Researcher: The target is a transporter-associated domain-containing protein from Verrucomicrobiota, possibly just one domain of it.

Target sequence: MDNIMAELVGDIHDEFDEEEETDFLRINQEEFVVEGGLSLNELSDHEPAIDLESGEVSTIGGYIVQQLGHLPDPGEKIEVEGFEAIVTSTDGRRIEQLRFVKLPEEVQEDHEVEAS

The starting design is an 83-residue minibinder: NEEIERRRRRRMRILRRLMRRLRFIGTALIIALEQAEPDDEEAMAYIEEIMRMFREARRRLIRFLRLAREQIRREREEMRRQQ

Backbone model:
Amino acid sequence: MDNIMAELVGDIHDEFDEEEETDFLRINQEEFVVEGGLSLNELSDHEPAIDLESGEVSTIGGYIVQQLGHLPDPGEKIEVEGFEAIVTSTDGRRIEQLRFVKLPEEVQEDHEVEAS
Amino acid sequence: NEEIERRRRRRMRILRRLMRRLRFIGTALIIALEQAEPDDEEAMAYIEEIMRMFREARRRLIRFLRLAREQIRREREEMRRQQ
Repeated sequence: MDNIMAELVGDIHDEFDEEEETDFLRINQEEFVVEGGLSLNELSDHEPAIDLESGEVSTIGGYIVQQLGHLPDPGEKIEVEGFEAIVTSTDGRRIEQLRFVKLPEEVQEDHEVEAS
Repeated sequence: NEEIERRRRRRMRILRRLMRRLRFIGTALIIALEQAEPDDEEAMAYIEEIMRMFREARRRLIRFLRLAREQIRREREEMRRQQ
């Protein structure tokens, strides 16, 4: 027992070293939360309506900061590809968590010039 | 000694990761509960799934803490013998 317990206790990191975590949680059909460190590629895998690319940033939190030009405060909002992205928390250096809310679909006036 | 210190640092990394995940799921649950209407069956299904994830994350944290406590006890005994 002691030898077996010592090995198990001394090597607990193997069980807990799994790092593959999806930091995306859907709350309903129109809303989800993400960690700021979620990659842009993984975000688009979960929500194909959002397809973002930036050569300088790879995470959604970094993308938002780049678009705003500053680290936003909790509660600040920005529109991202048909969603309202709401900053829910930061750690003073980066966005920790975002809430995405799909914006209401409305009759969008086409940019087409009237045929008449 | 070096092995004990290495284990300590690793335990702290794991603990921080487990706490971060529990906090992330908990926040999602709070948001879902605050806006759910009782008769919205689809919303309640999302809440139930998030609750399942929360319970699983909590279970992992508790199991980790039990194992970490045991590891710390053994390390304290080892340090005493090295004196």

Where does it sit?

Modeller: Its two helices lie across a target helix bearing I12 and F16, an acidic loop including E21, and strands carrying L25, I27 and V33. All structures and binding outcomes here are computed, not measured. Each trial is compared with the reference, the best design so far.

Researcher: The binder's R21, in helix 1, forms a salt bridge with target E21. With R21Q, does it hold on any differently?

Modeller: Yes, it is predicted to lose much of its hold, and no reliable placement emerges. The lost charge pair may matter in this starting design.

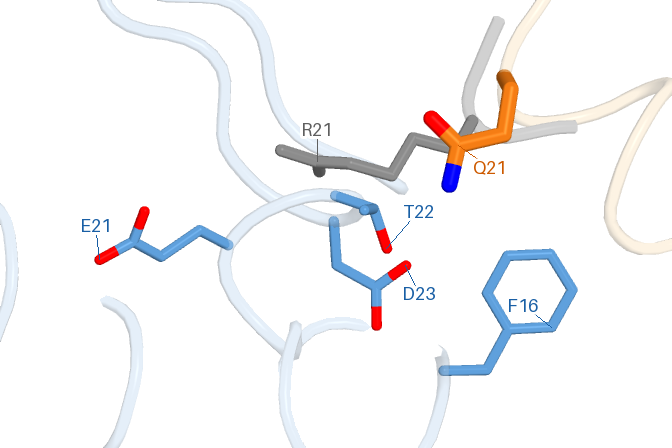
R21Q near target F16, E21, T22 and D23, with the old side chain gray, the new one orange and target residues blue. The close-ups each come from a single predicted structure, whose polar contacts are dashed; the text goes by what most predictions agree on, which may be fewer bonds.

Researcher: I only have budget for improvements. Does Q35R qualify? Q35, in helix 1, hydrogen-bonds to target E31.

Modeller: It qualifies; predicted binding goes up, making this the reference. Arginine forms a salt bridge with E31, which apparently outweighs repulsion from the target's nearby R99.

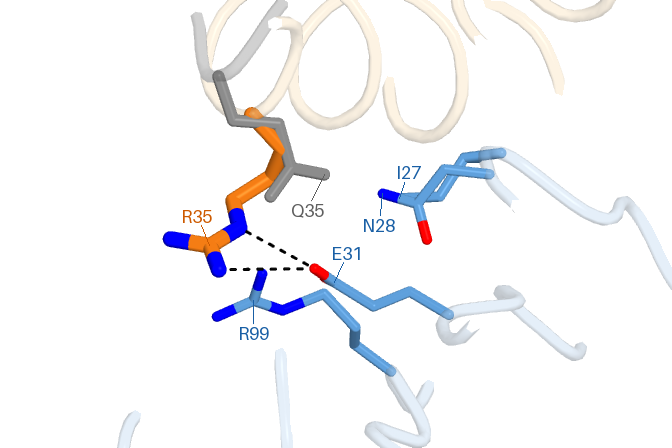
Q35R beside target I27, N28, E31 and R99.

Researcher: Binder R17 hydrogen-bonds to the target's F16 backbone and pairs with E19 and E21, while L67, in helix 2, touches target I12. Is R17N/L67A worth synthesizing?

Modeller: No, it probably binds worse. A67 still touches I12, but N17 has no lasting contact. Asparagine is short and neutral, a poor match for an acidic loop, though the smaller alanine could contribute too.

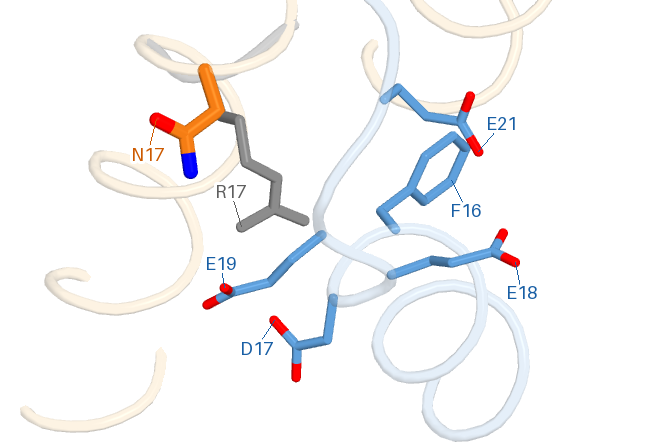
R17N beside target F16, D17, E19 and E21.

Researcher: R23, in helix 1, forms a salt bridge with target E96. Would you call R23Q a stronger or weaker binder?

Modeller: Much weaker, by prediction. Glutamine finds no steady partner, suggesting that this position needs its positive charge.

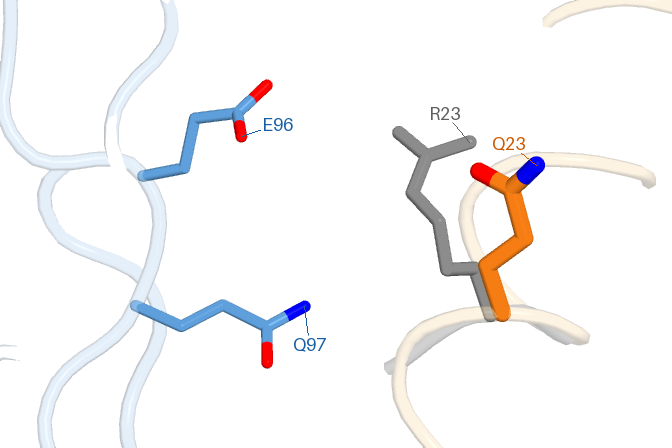
R23Q beside target E96 and Q97.

Researcher: In helix 1, I14 touches target F16, R17 engages the acidic loop, and I31 rests against target I27 and R99. Is I14P/R17N/I31Q likely to be harmful?

Modeller: Yes, likely harmful. P14 still meets F16, but N17 only grazes target E19 and E20, and Q31 only brushes T88. Helix strain from proline, lost charge and lost hydrophobic contact are all plausible causes.

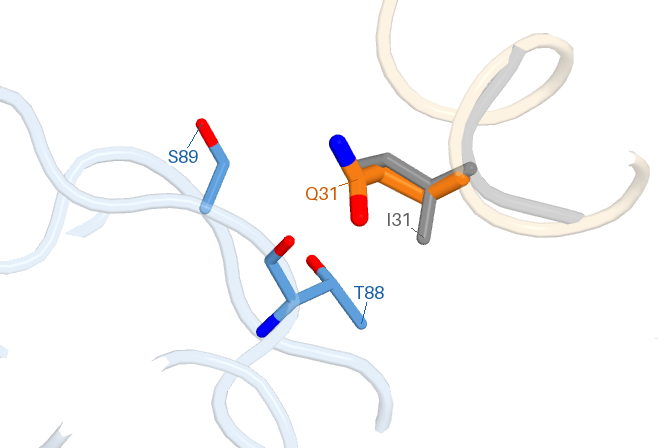
I31Q near target T88 and S89, with the old binder laid onto the new pose.

Researcher: Binder R35 pairs with target E31, and I50, in helix 2, touches target I27. Assess whether R35I/I50P gains or loses affinity.

Modeller: It is likely to lose affinity. I35 reaches I27 but gives up the salt bridge, while P50 makes no stable contact and may distort its helix. Their effects can't be separated.

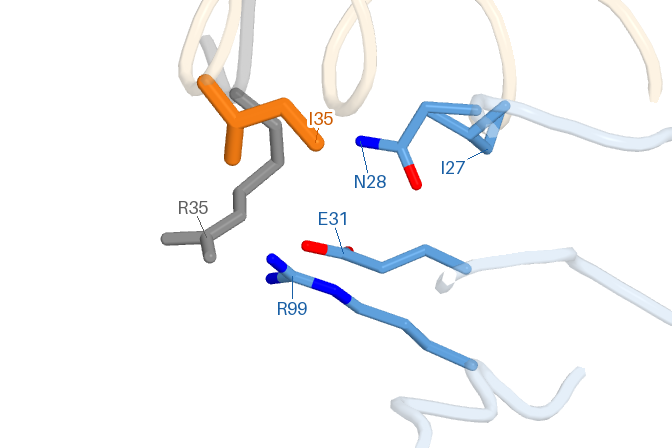
R35I beside target I27, N28, E31 and R99.

Researcher: Binder R21 currently lies against target E21, I31 against I27 and R99, and I50 against I27. Does swapping in R21Q/I31L/I50Y alter the hold?

Modeller: Yes, it is predicted to hold on better and becomes the reference. Q21 hydrogen-bonds to the target's T22 backbone, L31 keeps isoleucine's partners, and Y50 lies against target L25 and hydrogen-bonds to R26's backbone. Those backbone bonds may help, but no change earns individual credit. R21Q fared badly alone in the starting design, so its effect seems to depend on context.

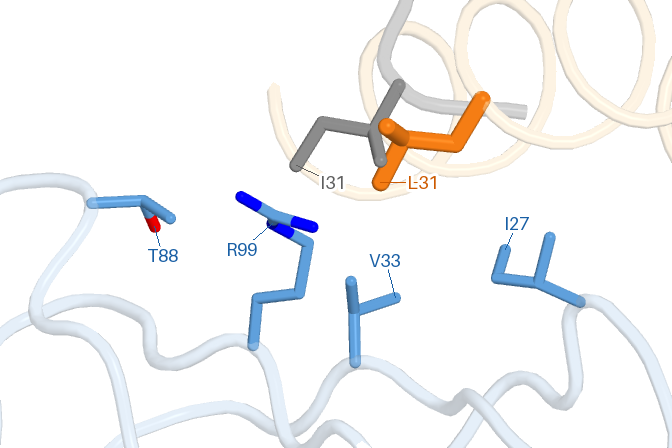
I31L beside target I27, V33, T88 and R99.

Researcher: R63, in helix 2, forms a salt bridge with target E15 and touches F16. Does R63H earn a place in my budget?

Modeller: It doesn't; predicted binding is flat, so the reference stays. Histidine hydrogen-bonds to E15 and still touches F16, apparently an adequate substitute.

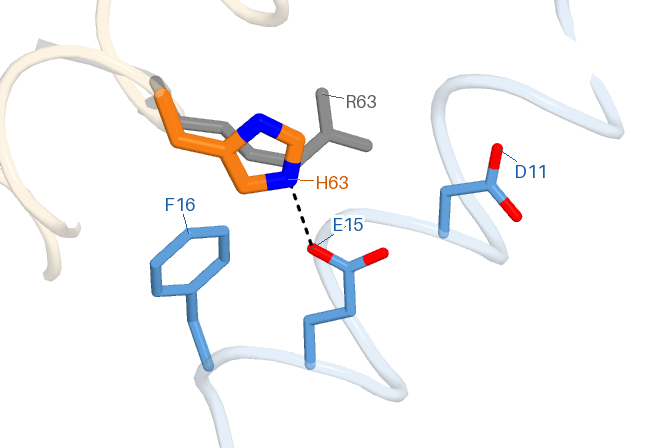
R63H beside target D11, E15 and F16.

Researcher: Also in helix 2, Y46 contacts target R26 and I27, and E70 contacts L8. Is Y46T/E70A worth making for tighter binding?

Modeller: Yes, likely worth it, and it is the new reference. T46 only skims R26 and I27, while A70 still meets L8. Removing an acid beside a leucine on an acidic target might help, but the contacts don't explain the gain.

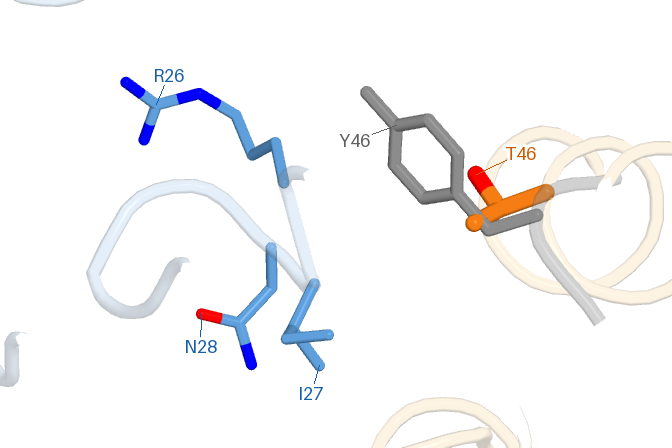
Y46T beside target R26, I27 and N28.

Researcher: Binder R17 bonds to the target's F16 backbone and E21, Y50 engages target L25 and R26's backbone, and A68 just brushes target I12. Is R17E/Y50F/A68V stronger or weaker?

Modeller: Far weaker in the prediction, with no dependable binding arrangement. Glutamate would face an acidic loop, phenylalanine lacks tyrosine's hydroxyl, and valine suits helices less than alanine. Any of these could contribute.

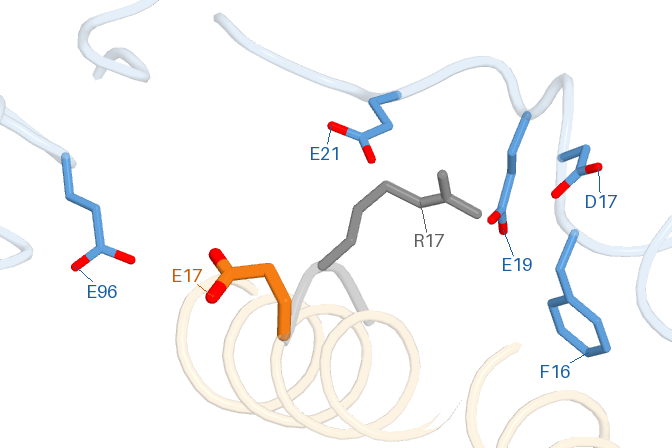
R17E near target F16, D17, E19 and E21, with the variant laid onto the earlier design's pose.

Researcher: In helix 2, M44 has no steady target contact, and E78 sits near the target's like-charged D2. Would M44Q/E78F hurt binding?

Modeller: No, it is likely neutral and isn't carried forward. Q44 remains unengaged, and F78 settles against target M5. That contact is peripheral, which may be why it adds little.

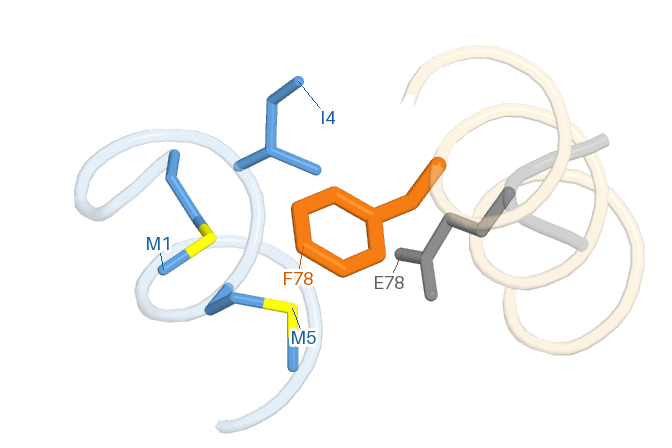
E78F beside target M1, I4 and M5.

Researcher: R10, in helix 1, hydrogen-bonds to target H13 and pairs with D17. Binder R73 has no steady partner, and E78 is near target D2. Does R10E/R73A/E78F gain or lose affinity?

Modeller: Likely neither; affinity probably holds, and the reference stands. E10 touches H13 but faces D17's negative charge, A73 stays unengaged, and F78 meets M5. The new contact could conceivably be masking a loss.

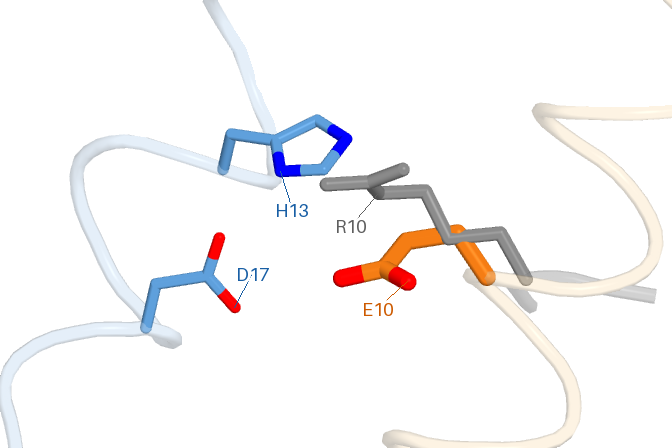
R10E beside target H13 and D17.

Researcher: Does R10E/R73A alone alter the hold, again replacing the arginine at target H13 and D17 and the unpartnered one?

Modeller: Not really; the prediction matches the reference, which stays. E10 lies near D17 without the H13 contact, and A73 has no partner. So F78 apparently masks nothing, and R10's bonds look dispensable.

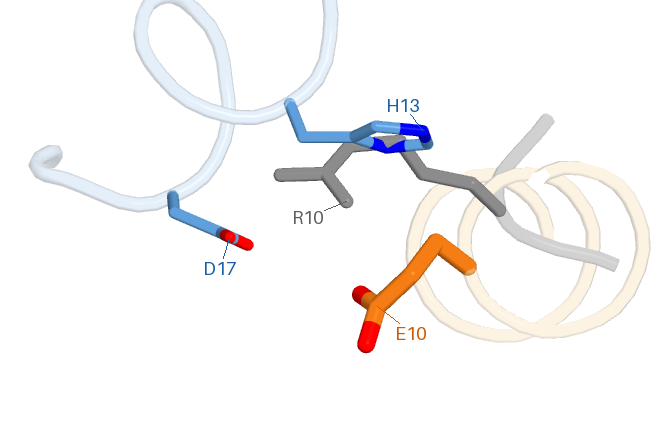
R10E, in the double variant, beside target H13 and D17.

Researcher: In the current reference, R63 still engages target E15 and F16. Does R63H qualify as an improvement here?

Modeller: It doesn't; computed binding is flat again, so R63 remains. Histidine once more trades the salt bridge for a hydrogen bond and preserves the F16 contact.

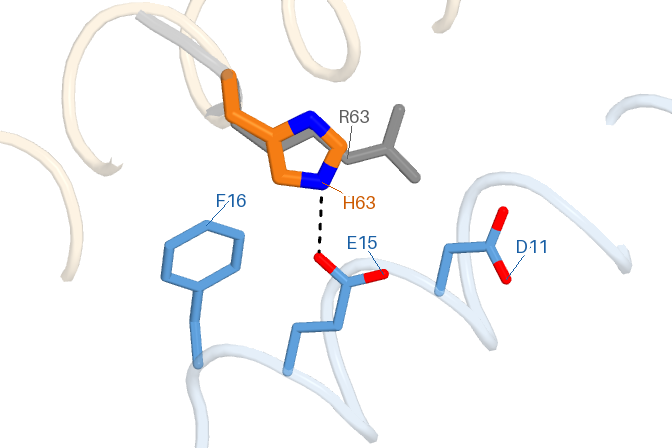
R63H in the newer reference, beside target D11, E15 and F16.

Researcher: Is R63T/E78I worth synthesizing? It replaces that same arginine and the glutamate near target D2.

Modeller: Probably not; predicted binding looks unchanged, and the reference stays. T63 touches F16 without bonding to E15, and I78 has no lasting contact. The bond to E15 therefore seems optional.

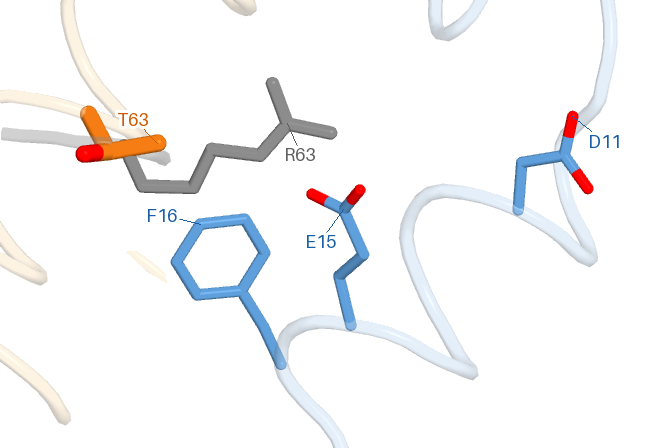
R63T beside target D11, E15 and F16.

Researcher: The binder's F24, in helix 1, nestles among target T22, D23, F24, L25, V33, V34, E35 and Q97. Is F24R stronger or weaker?

Modeller: It is expected to be much weaker. Arginine hydrogen-bonds to target T22 and touches L25, E35 and Q97, but loses the other contacts. Binder R20 also loses its salt bridge to E35, and Q21 its bond to T22. A flexible, charged chain probably cannot fill this partly hydrophobic pocket as the ring does.

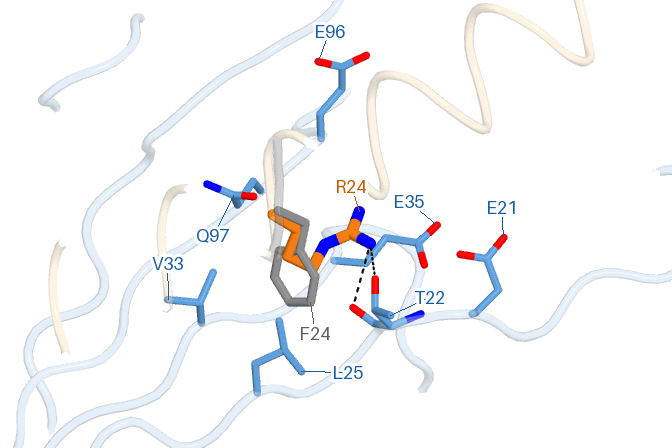
F24R among target T22, L25, V33, E35 and Q97.

Researcher: Which design comes out best overall?

Modeller: The one carrying R21Q/I31L/Q35R/Y46T/I50Y/E70A. Its predicted binding is far better than the start's, with a confidently modelled interface.

Its sequence is: NEEIERRRRRRMRILRRLMRQLRFIGTALILALERAEPDDEEAMATIEEYMRMFREARRRLIRFLRLARAQIRREREEMRRQQ

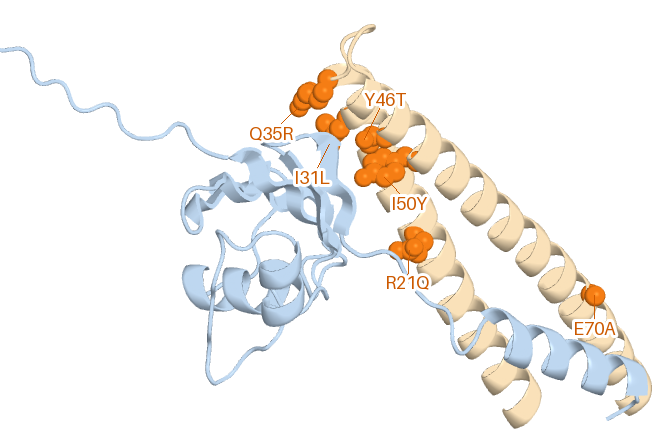
The final complex, with the target pale blue, the binder pale orange and side chains that differ from the start as orange spheres.

Researcher: What does this target want from a binder?

Modeller: The predictions favor an aromatic anchor at binder position 24, with arginines at 23 and 35 pairing with target E96 and E31. Single changes support each of those. They also favor keeping R17 at the acidic loop, though it is only ever changed alongside other residues.

Q21, L31 and Y50 are favored as a group, supplying backbone hydrogen bonds and hydrophobic contact along the target's loop and strands. T46 and A70 are favored as a pair. In the model, binder I14, L18, F64 and L67 cover target F16 and I12, which suggests keeping them hydrophobic. Binder positions 10, 44, 63, 73 and 78 tolerate the changes tried, with no predicted gain.

The predictions argue against a charge at binder position 24, neutralizing R23 and, less certainly, an acid at 17 or prolines within the helices. Salt bridges are unequal here: those beside the aromatic anchor appear to matter more than those to the target's E15 and D17.